Sequence changes in a nanobody designed against a bacterial DUF736 domain-containing protein

Target, the DUF736 domain-containing protein: MATIGTFTADKDGFTGTLRTLTLNVKAKLVPNDKGDNEHAPDFRVQAAGYDIGAAWRKVSKAERLYISVTLDDPSFPATVYARLIEEEGGTHNLIWSRSKPQVA

Starting nanobody, numbered sequentially along the chain: EVQLVESGGGVVQPGGSLRLSCAASGFTLGRYVTYWYRQAAGIERELIASILLKSHIRYVDSVKGRFTISRDNSENTMYLQMNSLRAEDTGLYYCASPKSLLYTGPSSRVKYWGQGTLVTVSS

Folding the sequences together gives this model.
């Protein structure tokens, strides 16, 4: 697991930076108007004016709220899975995992 | 400006029912964790119910099976249906929110409180 981004809550979403060995871009989680579809993403992930992923609010086994993030762009060799987690002090870290999360 | 306004409190006999409402303005209830608390005289506020997501609702044991929390996103309103009320349910009932998209910490993290609505259960 690795931290690939740092984000700040911004009114209804998040703004921050994606940083890996090959990426260093500003990114946003923009609220998605999903209506009554509980399976639709809660957020769209945008960078450099492109939609590069989607995100869903989830509750962990420890009953903590987090955001499950999927990044998928033609420039990526594979889908990137990550979780946005609030740390103590109010910082929000995007934690990459090689394992695909189970999505209901 | 965030406001939470409770209503629906009153005097009811033991075994009776009440439905409390919490109307929100200044934020969208469906996007945030929201709570019901109660406070009896001389006691600290007690978290009694929470709604984290549509499918993630929690109750304390003392109200489980008797109280039901719900939300109406079109009305931006949260409800607490209270059935089989007991004298020990008497108190001031608050809705509350940390106004946080991720964290649902203990009561010390609550940022917004309503003014409360009084429920009195007496014969």
């Amino acid at each position: 697991m690795a931290t690939i981004g740092t984000f700040t809550a911004d009114k209804d979403g998040f703004t921050g930076t994606l940083r890996t060995l090959t990426l260093n871009v500003k990114a946003k989680l923009v609220p998605n108007d999903k209506g009554d579809n509980e399976h639709a993403p809660d957020f769209r992930v945008q960078a450099a004016g492109y939609d590069i992923g989607a995100a869903w609010r989830k509750v962990s086994k420890a009953e903590r709220l987090y955001i499950s993030v999927t990044l998928d762009d033609p420039s990526f060799p594979a889908t990137v899975y990550a979780r946005l987690i609030e740390e103590e002090g109010g910082t929000h870290n995007l934690i990459w995992s090689r394992s695909k999360p189970q999505v209901a | 400006e965030v406001q939470l306004v409770e209503s629906g409190g009153g005097v009811v006999q033991p075994g009776g029912s009440l439905r409390l409402s919490c109307a929100a303005s200044g934020f969208t209830l469906g996007r945030y964790v929201t709570y019901w608390y109660r406070q009896a005289a001389g006691i600290e506020r007690e978290l009694i119910a929470s709604i984290l997501l549509k499918s993630h609702i929690r109750y304390v044991d003392s109200v489980k099976g008797r109280f039901t929390i719900s939300r109406d996103n079109s009305e931006n309103t949260m409800y607490l249906q209270m059935n089989s009320l007991r004298a020990e349910d008497t108190g001031l009932y608050y809705c509350a929110s940390p106004k946080s998209l991720l964290y649902t910490g203990p009561s010390s993290r609550v940022k917004y409180w309503g003014q409360g609505t009084l429920v009195t259960v007496s014969s």

All structures described here, and the effects judged from their interfaces, were computational predictions rather than measurements.

1. The first round introduced Y32L and T34N into CDR1 of the binder. Y32 had hydrogen-bonded to target D12 and the K11 backbone, whereas T34 had no consistent contact. The pair was predicted to be deleterious. No reliable binding pose emerged, possibly because leucine cannot replace the tyrosine's hydrogen bonds, although T34N may have contributed.

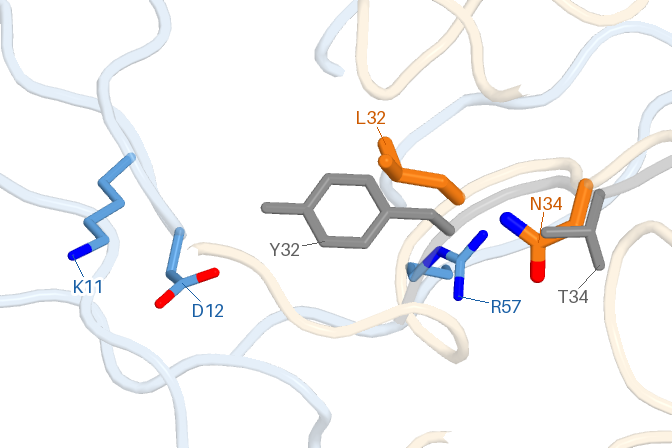
Y32L and T34N near target K11, D12 and R57, with old side chains gray, new ones orange and target residues blue. Only one of the repeated predictions is pictured each time, with dashes for its possible hydrogen bonds; the text counts only contacts that most of the models share.

2. Y32L was next paired with V33A, removing the same hydrogen-bonding side chain and shortening a valine that grazed target L65. This too was predicted to be deleterious, and the binder's placement was uncertain. The shared change cast suspicion on Y32L without isolating it.

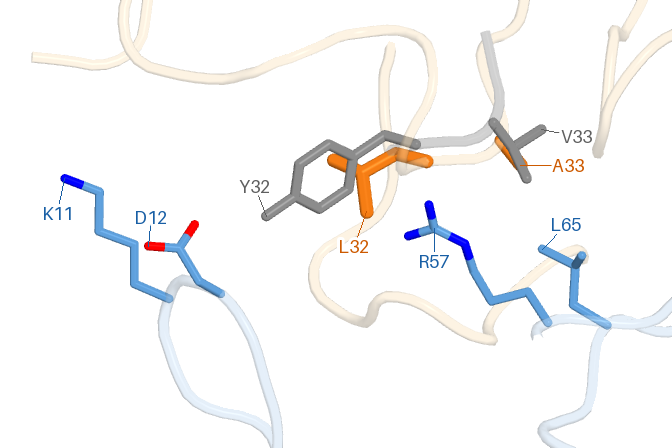
Y32L and V33A with target K11, D12, R57 and L65.

3. L52Q and S100H altered a CDR2 leucine resting against target V59 and a CDR3 serine at the edge of target E86. The predicted effect was deleterious. With no dependable pose, the cause remained open: polar glutamine may suit a valine surface poorly, or histidine may have been too bulky.

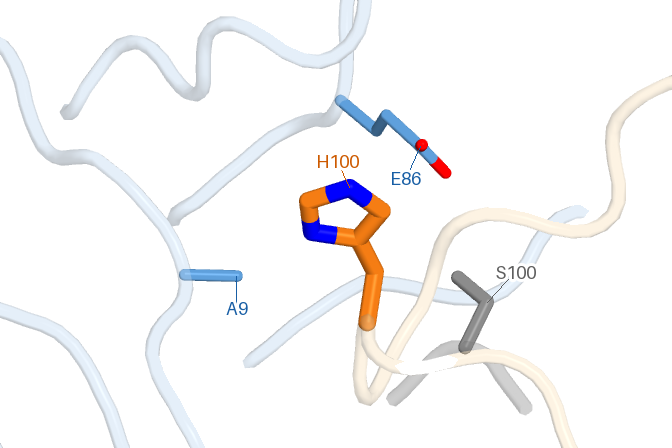
S100H with target A9 and E86.

4. R31S, L53A and R58L were made together. The binder's R31 backbone had hydrogen-bonded to target R57, its L53 had lain against target R57, K58, V59 and L65, and its R58 had formed a salt bridge with target E63. The combination was predicted to be deleterious. The complex could not be modelled with confidence, plausibly because nonpolar bulk and a charge pair were removed at once.

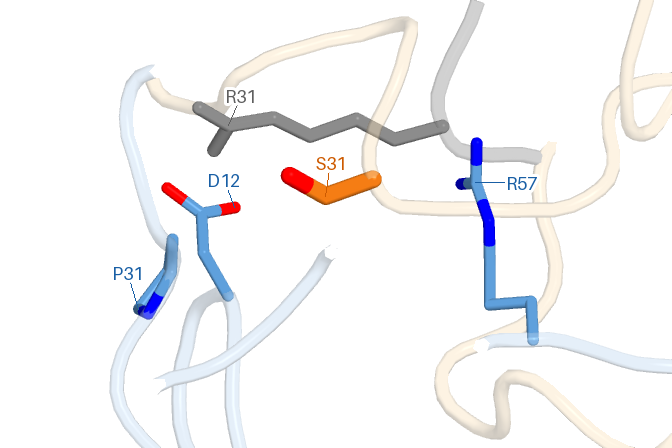
R31S with target D12, P31 and R57.

5. Y32N and L102P replaced the tyrosine bonded to target K11 and D12 and a leucine seated among target F14, L65, Y66, I67, L84, I85, E86 and H92. A deleterious effect was predicted, with no trustworthy pose. Proline would probably cover this largely hydrophobic patch less well and constrain CDR3, but its effect was inseparable from that of Y32N.

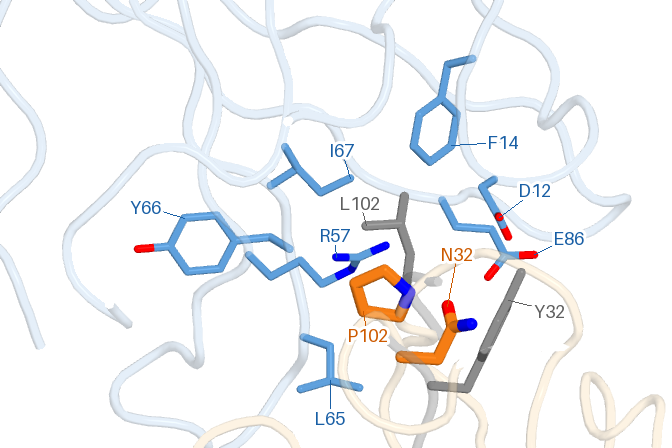
L102P and Y32N with target residues including D12, F14, L65 and I67.

6. L102Y changed the same leucine, while Y103Q replaced a tyrosine lying against target E86. Together they were predicted to be deleterious, leaving the binding mode unresolved. A larger, more polar residue may have fitted the leucine's site badly, or the ring at position 103 may have been missed.

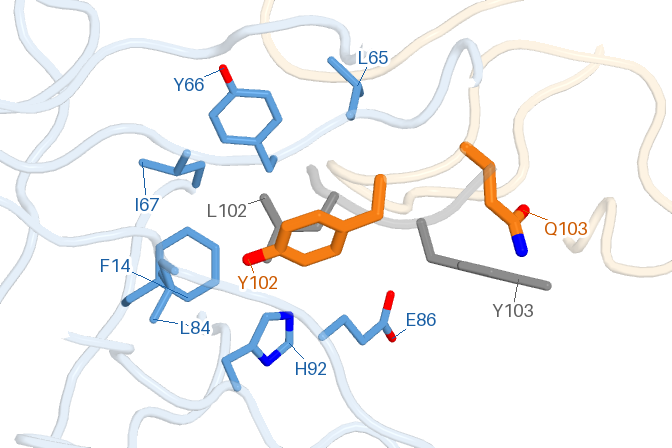
L102Y and Y103Q with target residues including F14, I67, E86 and H92.

7. This round combined H56Y, L102V and T104R. H56 had touched target V59, L102 had occupied the hydrophobic patch, and T104 had brushed target E63 and L65. The set was predicted to be deleterious and gave no reliable pose. Valine's shorter reach was one possible cause, and the added bulk at the other positions another.

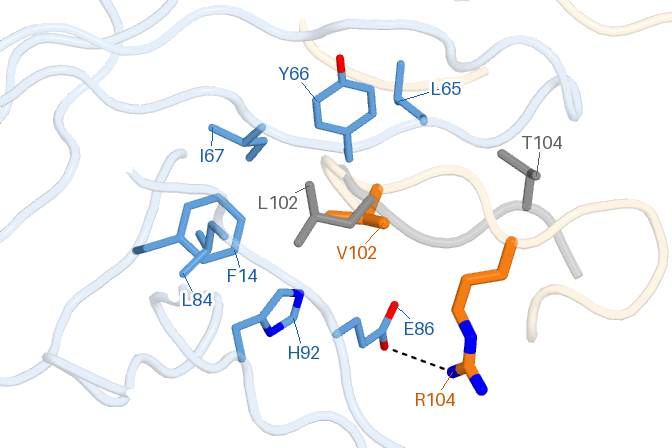
L102V and T104R with target residues including F14, L65, I67 and L84.

8. K111D reversed the charge of a CDR3 residue that had no persistent contact with the target. The change was predicted to be beneficial, and this variant replaced the starting design as the parent sequence. D111 likewise made no lasting contact, but binder S100 gained a hydrogen bond to target E86, suggesting an indirect effect on the loop's conformation.

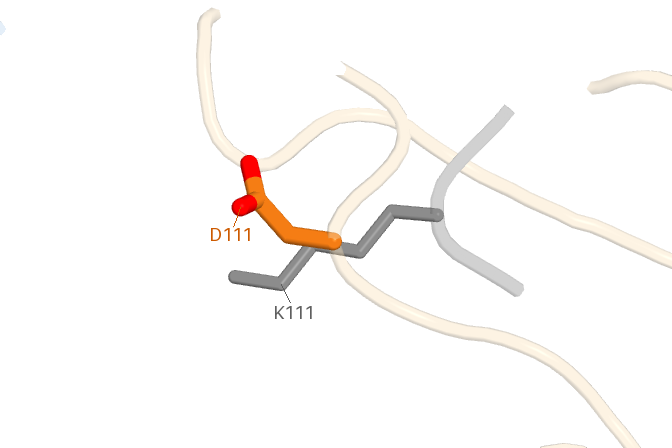
K111D, with no target residue close enough to be drawn.

9. R31L and L53I came next. In the parent sequence, R31 lay against target D12, formed a salt bridge with it and bonded through its backbone to target R57; L53 touched target R57, K58, V59 and L65. Predicted to be beneficial, the pair was carried forward. L31 kept the backbone bond and nestled against target D12, P31 and F43, while I53 relinquished only target L65. Binder T28 gained a backbone hydrogen bond to target D12, although binder R71 approached the similarly charged target R57. Nonpolar packing on proline and phenylalanine may have outweighed the lost salt bridge, but neither change was tested alone.

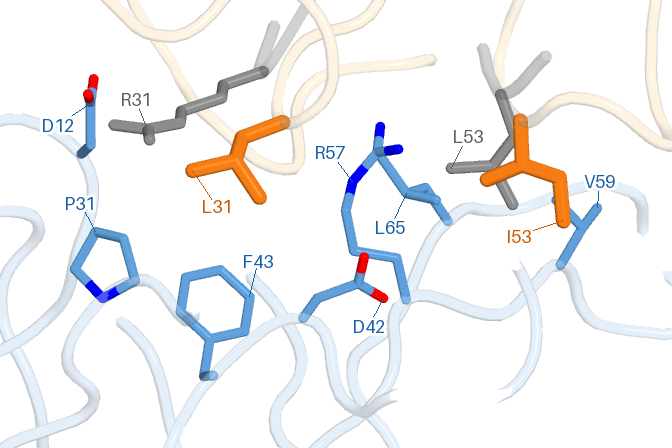
R31L and L53I with target residues including D12, P31, F43, R57 and V59.

10. Y32K, I53D and T104Y altered residues that contacted, respectively, target K11 and D12, the target strand from R57 to V59, and target L65. The outcome was predicted to be deleterious. K32 only skimmed target R57 and D53 made no stable contact, while binder L52 moved from target V59 to R57 and L65. Y104 did lie against target V59 and L65, but this apparently could not offset the lost hydrogen bonds and strand packing.

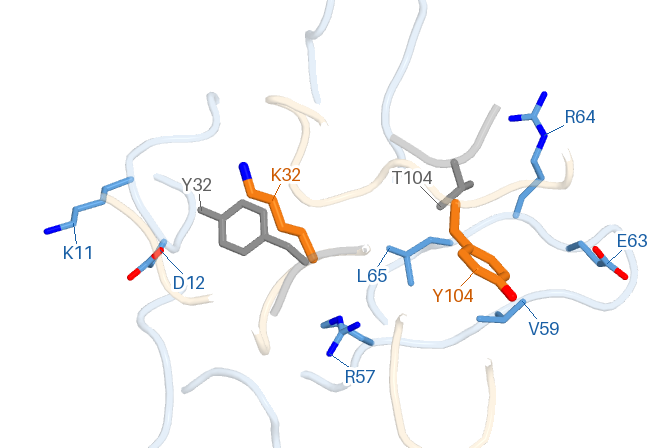
T104Y and Y32K with target residues including K11, D12, R57, V59 and L65.

11. K54V shortened a CDR2 side chain that rested against target E38. It was predicted to be neutral and was not retained. Valine scarcely reached the glutamate, suggesting that the lysine's contact contributed little in this pose.

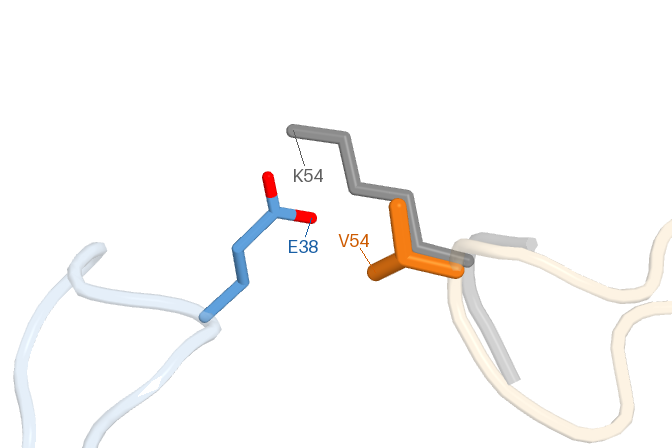
K54V beside target E38.

12. T104I replaced a threonine lying against target L65. On its own, this change was predicted to be deleterious. Isoleucine lost that packing and only grazed target R64 and E86, so its extra hydrophobic bulk seemingly found no matching surface.

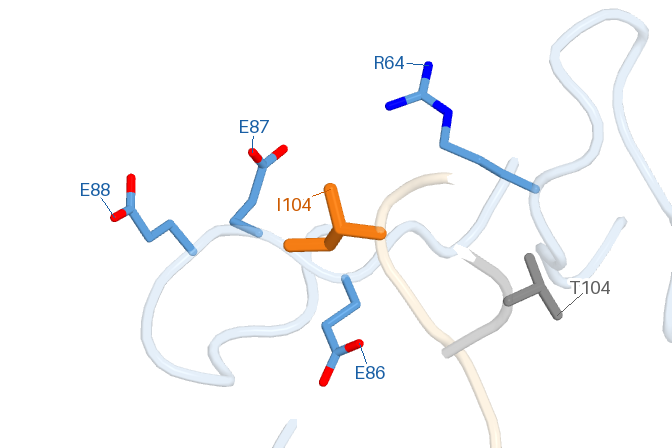
T104I with target R64, E86, E87 and E88, the old binder overlaid on the new pose.

13. S55D and K99R changed two binder residues that lacked consistent target contacts. The pair was predicted to be deleterious. Neither new residue engaged the target, and the contacts offered no explanation.

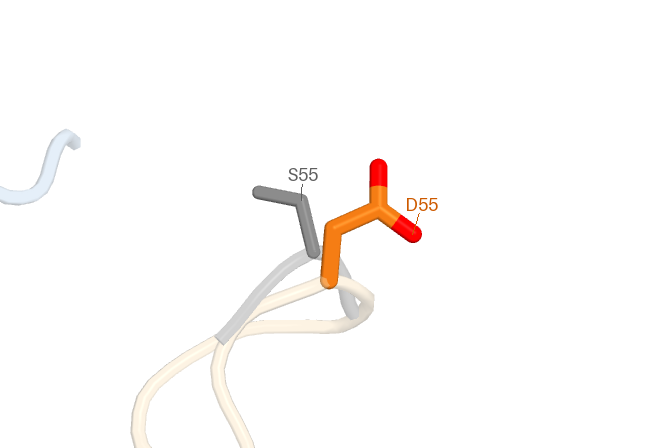
S55D, with no target residue near enough to show.

14. Y32T and K54F replaced the tyrosine bonded to target K11 and D12 and the lysine beside target E38. A strongly deleterious effect was predicted, and no credible pose was obtained. Since position 54 had tolerated valine, loss of the lysine seemed a less likely cause than phenylalanine's bulk or threonine's short reach.

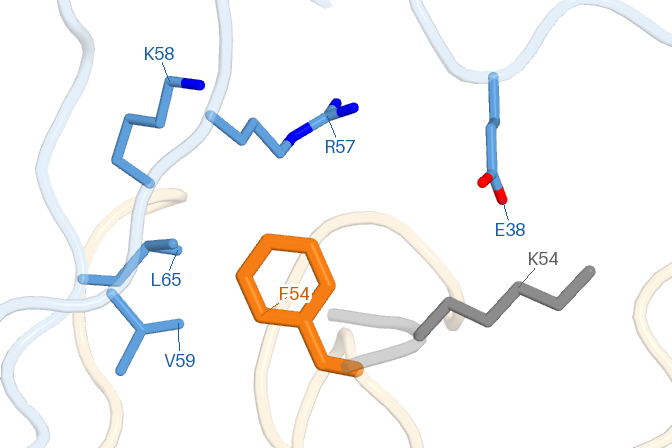
K54F with target E38, R57, K58, V59 and L65.

15. Y32H, R58K and K99R were introduced together. Binder Y32 had bonded to target K11 and D12, binder R58 had paired with target E63, and binder K99 had no regular partner. The combination was predicted to be beneficial and became the parent sequence. H32 kept a hydrogen bond to target D12, binder K58 preserved the salt bridge, and R99 remained unengaged. In CDR3, L101 exchanged target D12 and G13 for A9, T104 left target L65, and the backbones of L102 and Y103 gained hydrogen bonds to target E86. Conserved polar contacts and a repositioned loop may explain the gain, which could not be assigned to any one change.

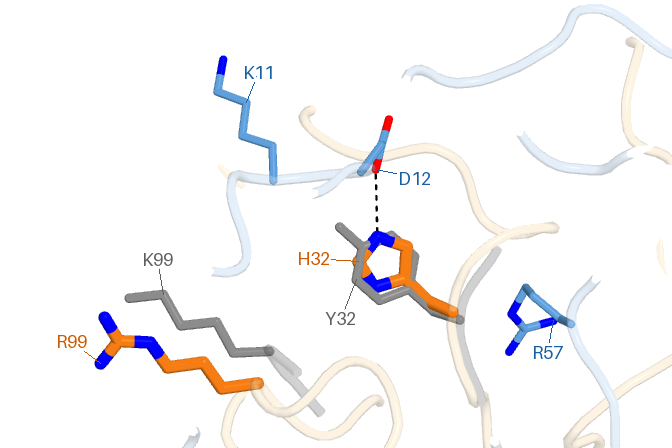
Y32H and K99R with target K11, D12 and R57.

16. S55D was tried again, now with P98S; neither original residue had a stable target contact. The pair was predicted to be beneficial and was kept. Although neither new residue engaged the target, the pose shifted. Binder K54 formed a salt bridge with target E38, the binder's G26 backbone bonded to target K11, and binder R99 bonded to the target's D10 backbone. Binder D72 moved away from the like charge of target D36, and binder L101 left target A9 and F14. The benefit was probably indirect and, given round 13, could not simply be credited to S55D.

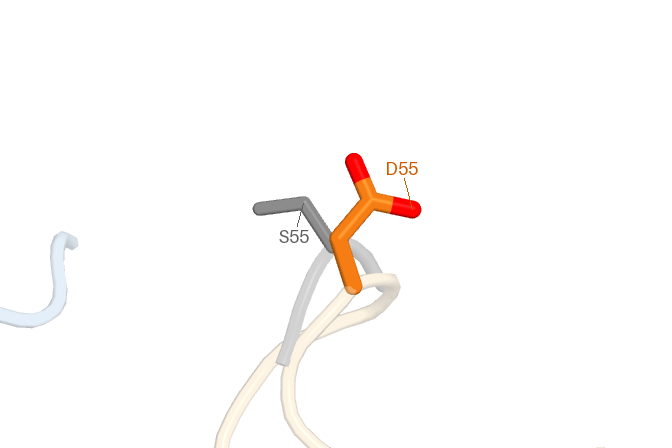
S55D, with no target residue within drawing range.

17. G26E, T28Y and K54L were then combined. G26 had bonded through its backbone to target K11, T28 through both backbone and side chain to target D12, and K54 had paired with target E38. These changes were predicted to be strongly deleterious. The binder could not be placed reliably, perhaps because larger residues crowded CDR1 while leucine removed the salt bridge.

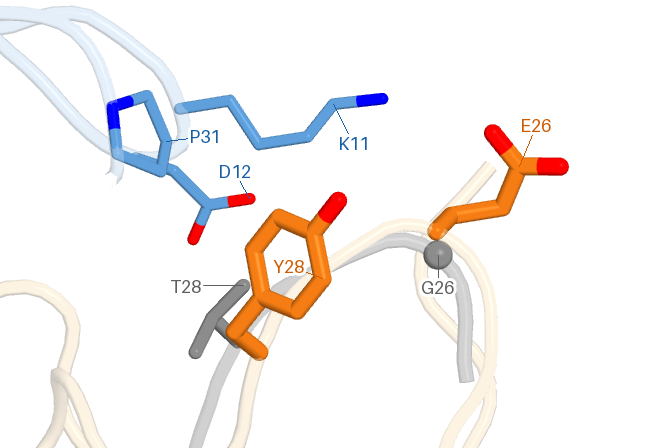
T28Y and G26E with target K11, D12 and P31.

18. L31T replaced a leucine that touched target D12, P31, D42 and F43 and bonded through its backbone to target R57. The predicted effect was neutral, so the parent sequence stood. Threonine kept these contacts except D42 and added a hydrogen bond to the target's D12 backbone. Binder F27, T28 and R99 gained packing, but binder H32 lost its bond to target D12 and binder H56 left target E63. Gains and losses appeared to cancel.

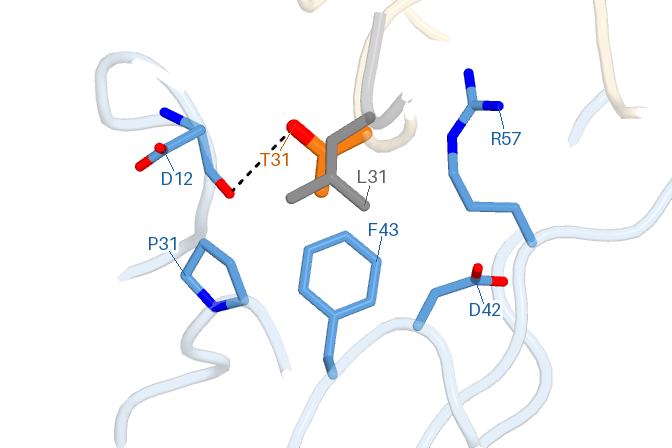
L31T with target D12, P31, D42, F43 and R57.

19. F27P removed an aromatic ring lying against target K11. It was predicted to be neutral and was not adopted. Proline only brushed target D12, and binder G26 lost its bond to target K11, suggesting that these contacts were dispensable.

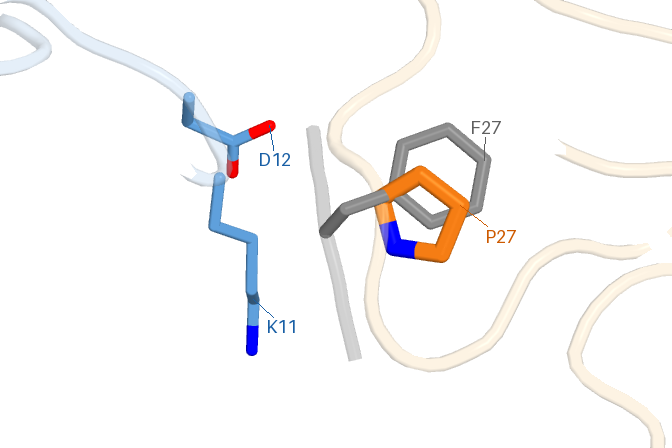
F27P with target K11 and D12.

The best design arose in round 16 and carried R31L, Y32H, L53I, S55D, R58K, P98S, K99R and K111D. Together these changes were predicted to be strongly beneficial relative to the start, and the interface was modelled with confidence.

Final sequence: EVQLVESGGGVVQPGGSLRLSCAASGFTLGLHVTYWYRQAAGIERELIASILIKDHIKYVDSVKGRFTISRDNSENTMYLQMNSLRAEDTGLYYCASSRSLLYTGPSSRVDYWGQGTLVTVSS

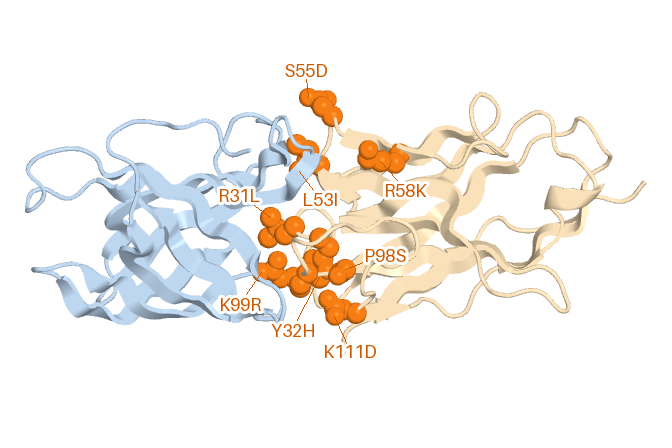
The final complex, with the target pale blue, the binder pale orange and side chains that differ from the start as orange spheres.

Overall, the predictions favored a binder that met the target's D10–G13 loop with hydrogen bonds and its exposed strands with nonpolar side chains. Binder T28, H32 and R99 held that loop in the final model, and position 32 appeared to suit a hydrogen-bonding ring, either tyrosine or histidine. Position 31 accepted uncharged leucine or threonine against target P31 and F43. In CDR2, the favored arrangement placed aliphatic residues at 52 and 53 over target V59 and positive residues at 54 and 58 opposite target E38 and E63, although valine was tolerated at 54 in an earlier pose.

In CDR3, the predictions favored leucine on the target patch around L65, I67 and H92, supplied initially by binder L102 and finally by L101, together with hydrogen bonds to target E86. They disfavored isoleucine at binder position 104 and, on the weaker evidence of combined changes, nonaromatic residues at 32, small or polar residues at 52 and 53, replacement of L102, and added bulk at 26 and 28. Changes outside the contact surface could also be beneficial, apparently by altering how the loops were presented to the target.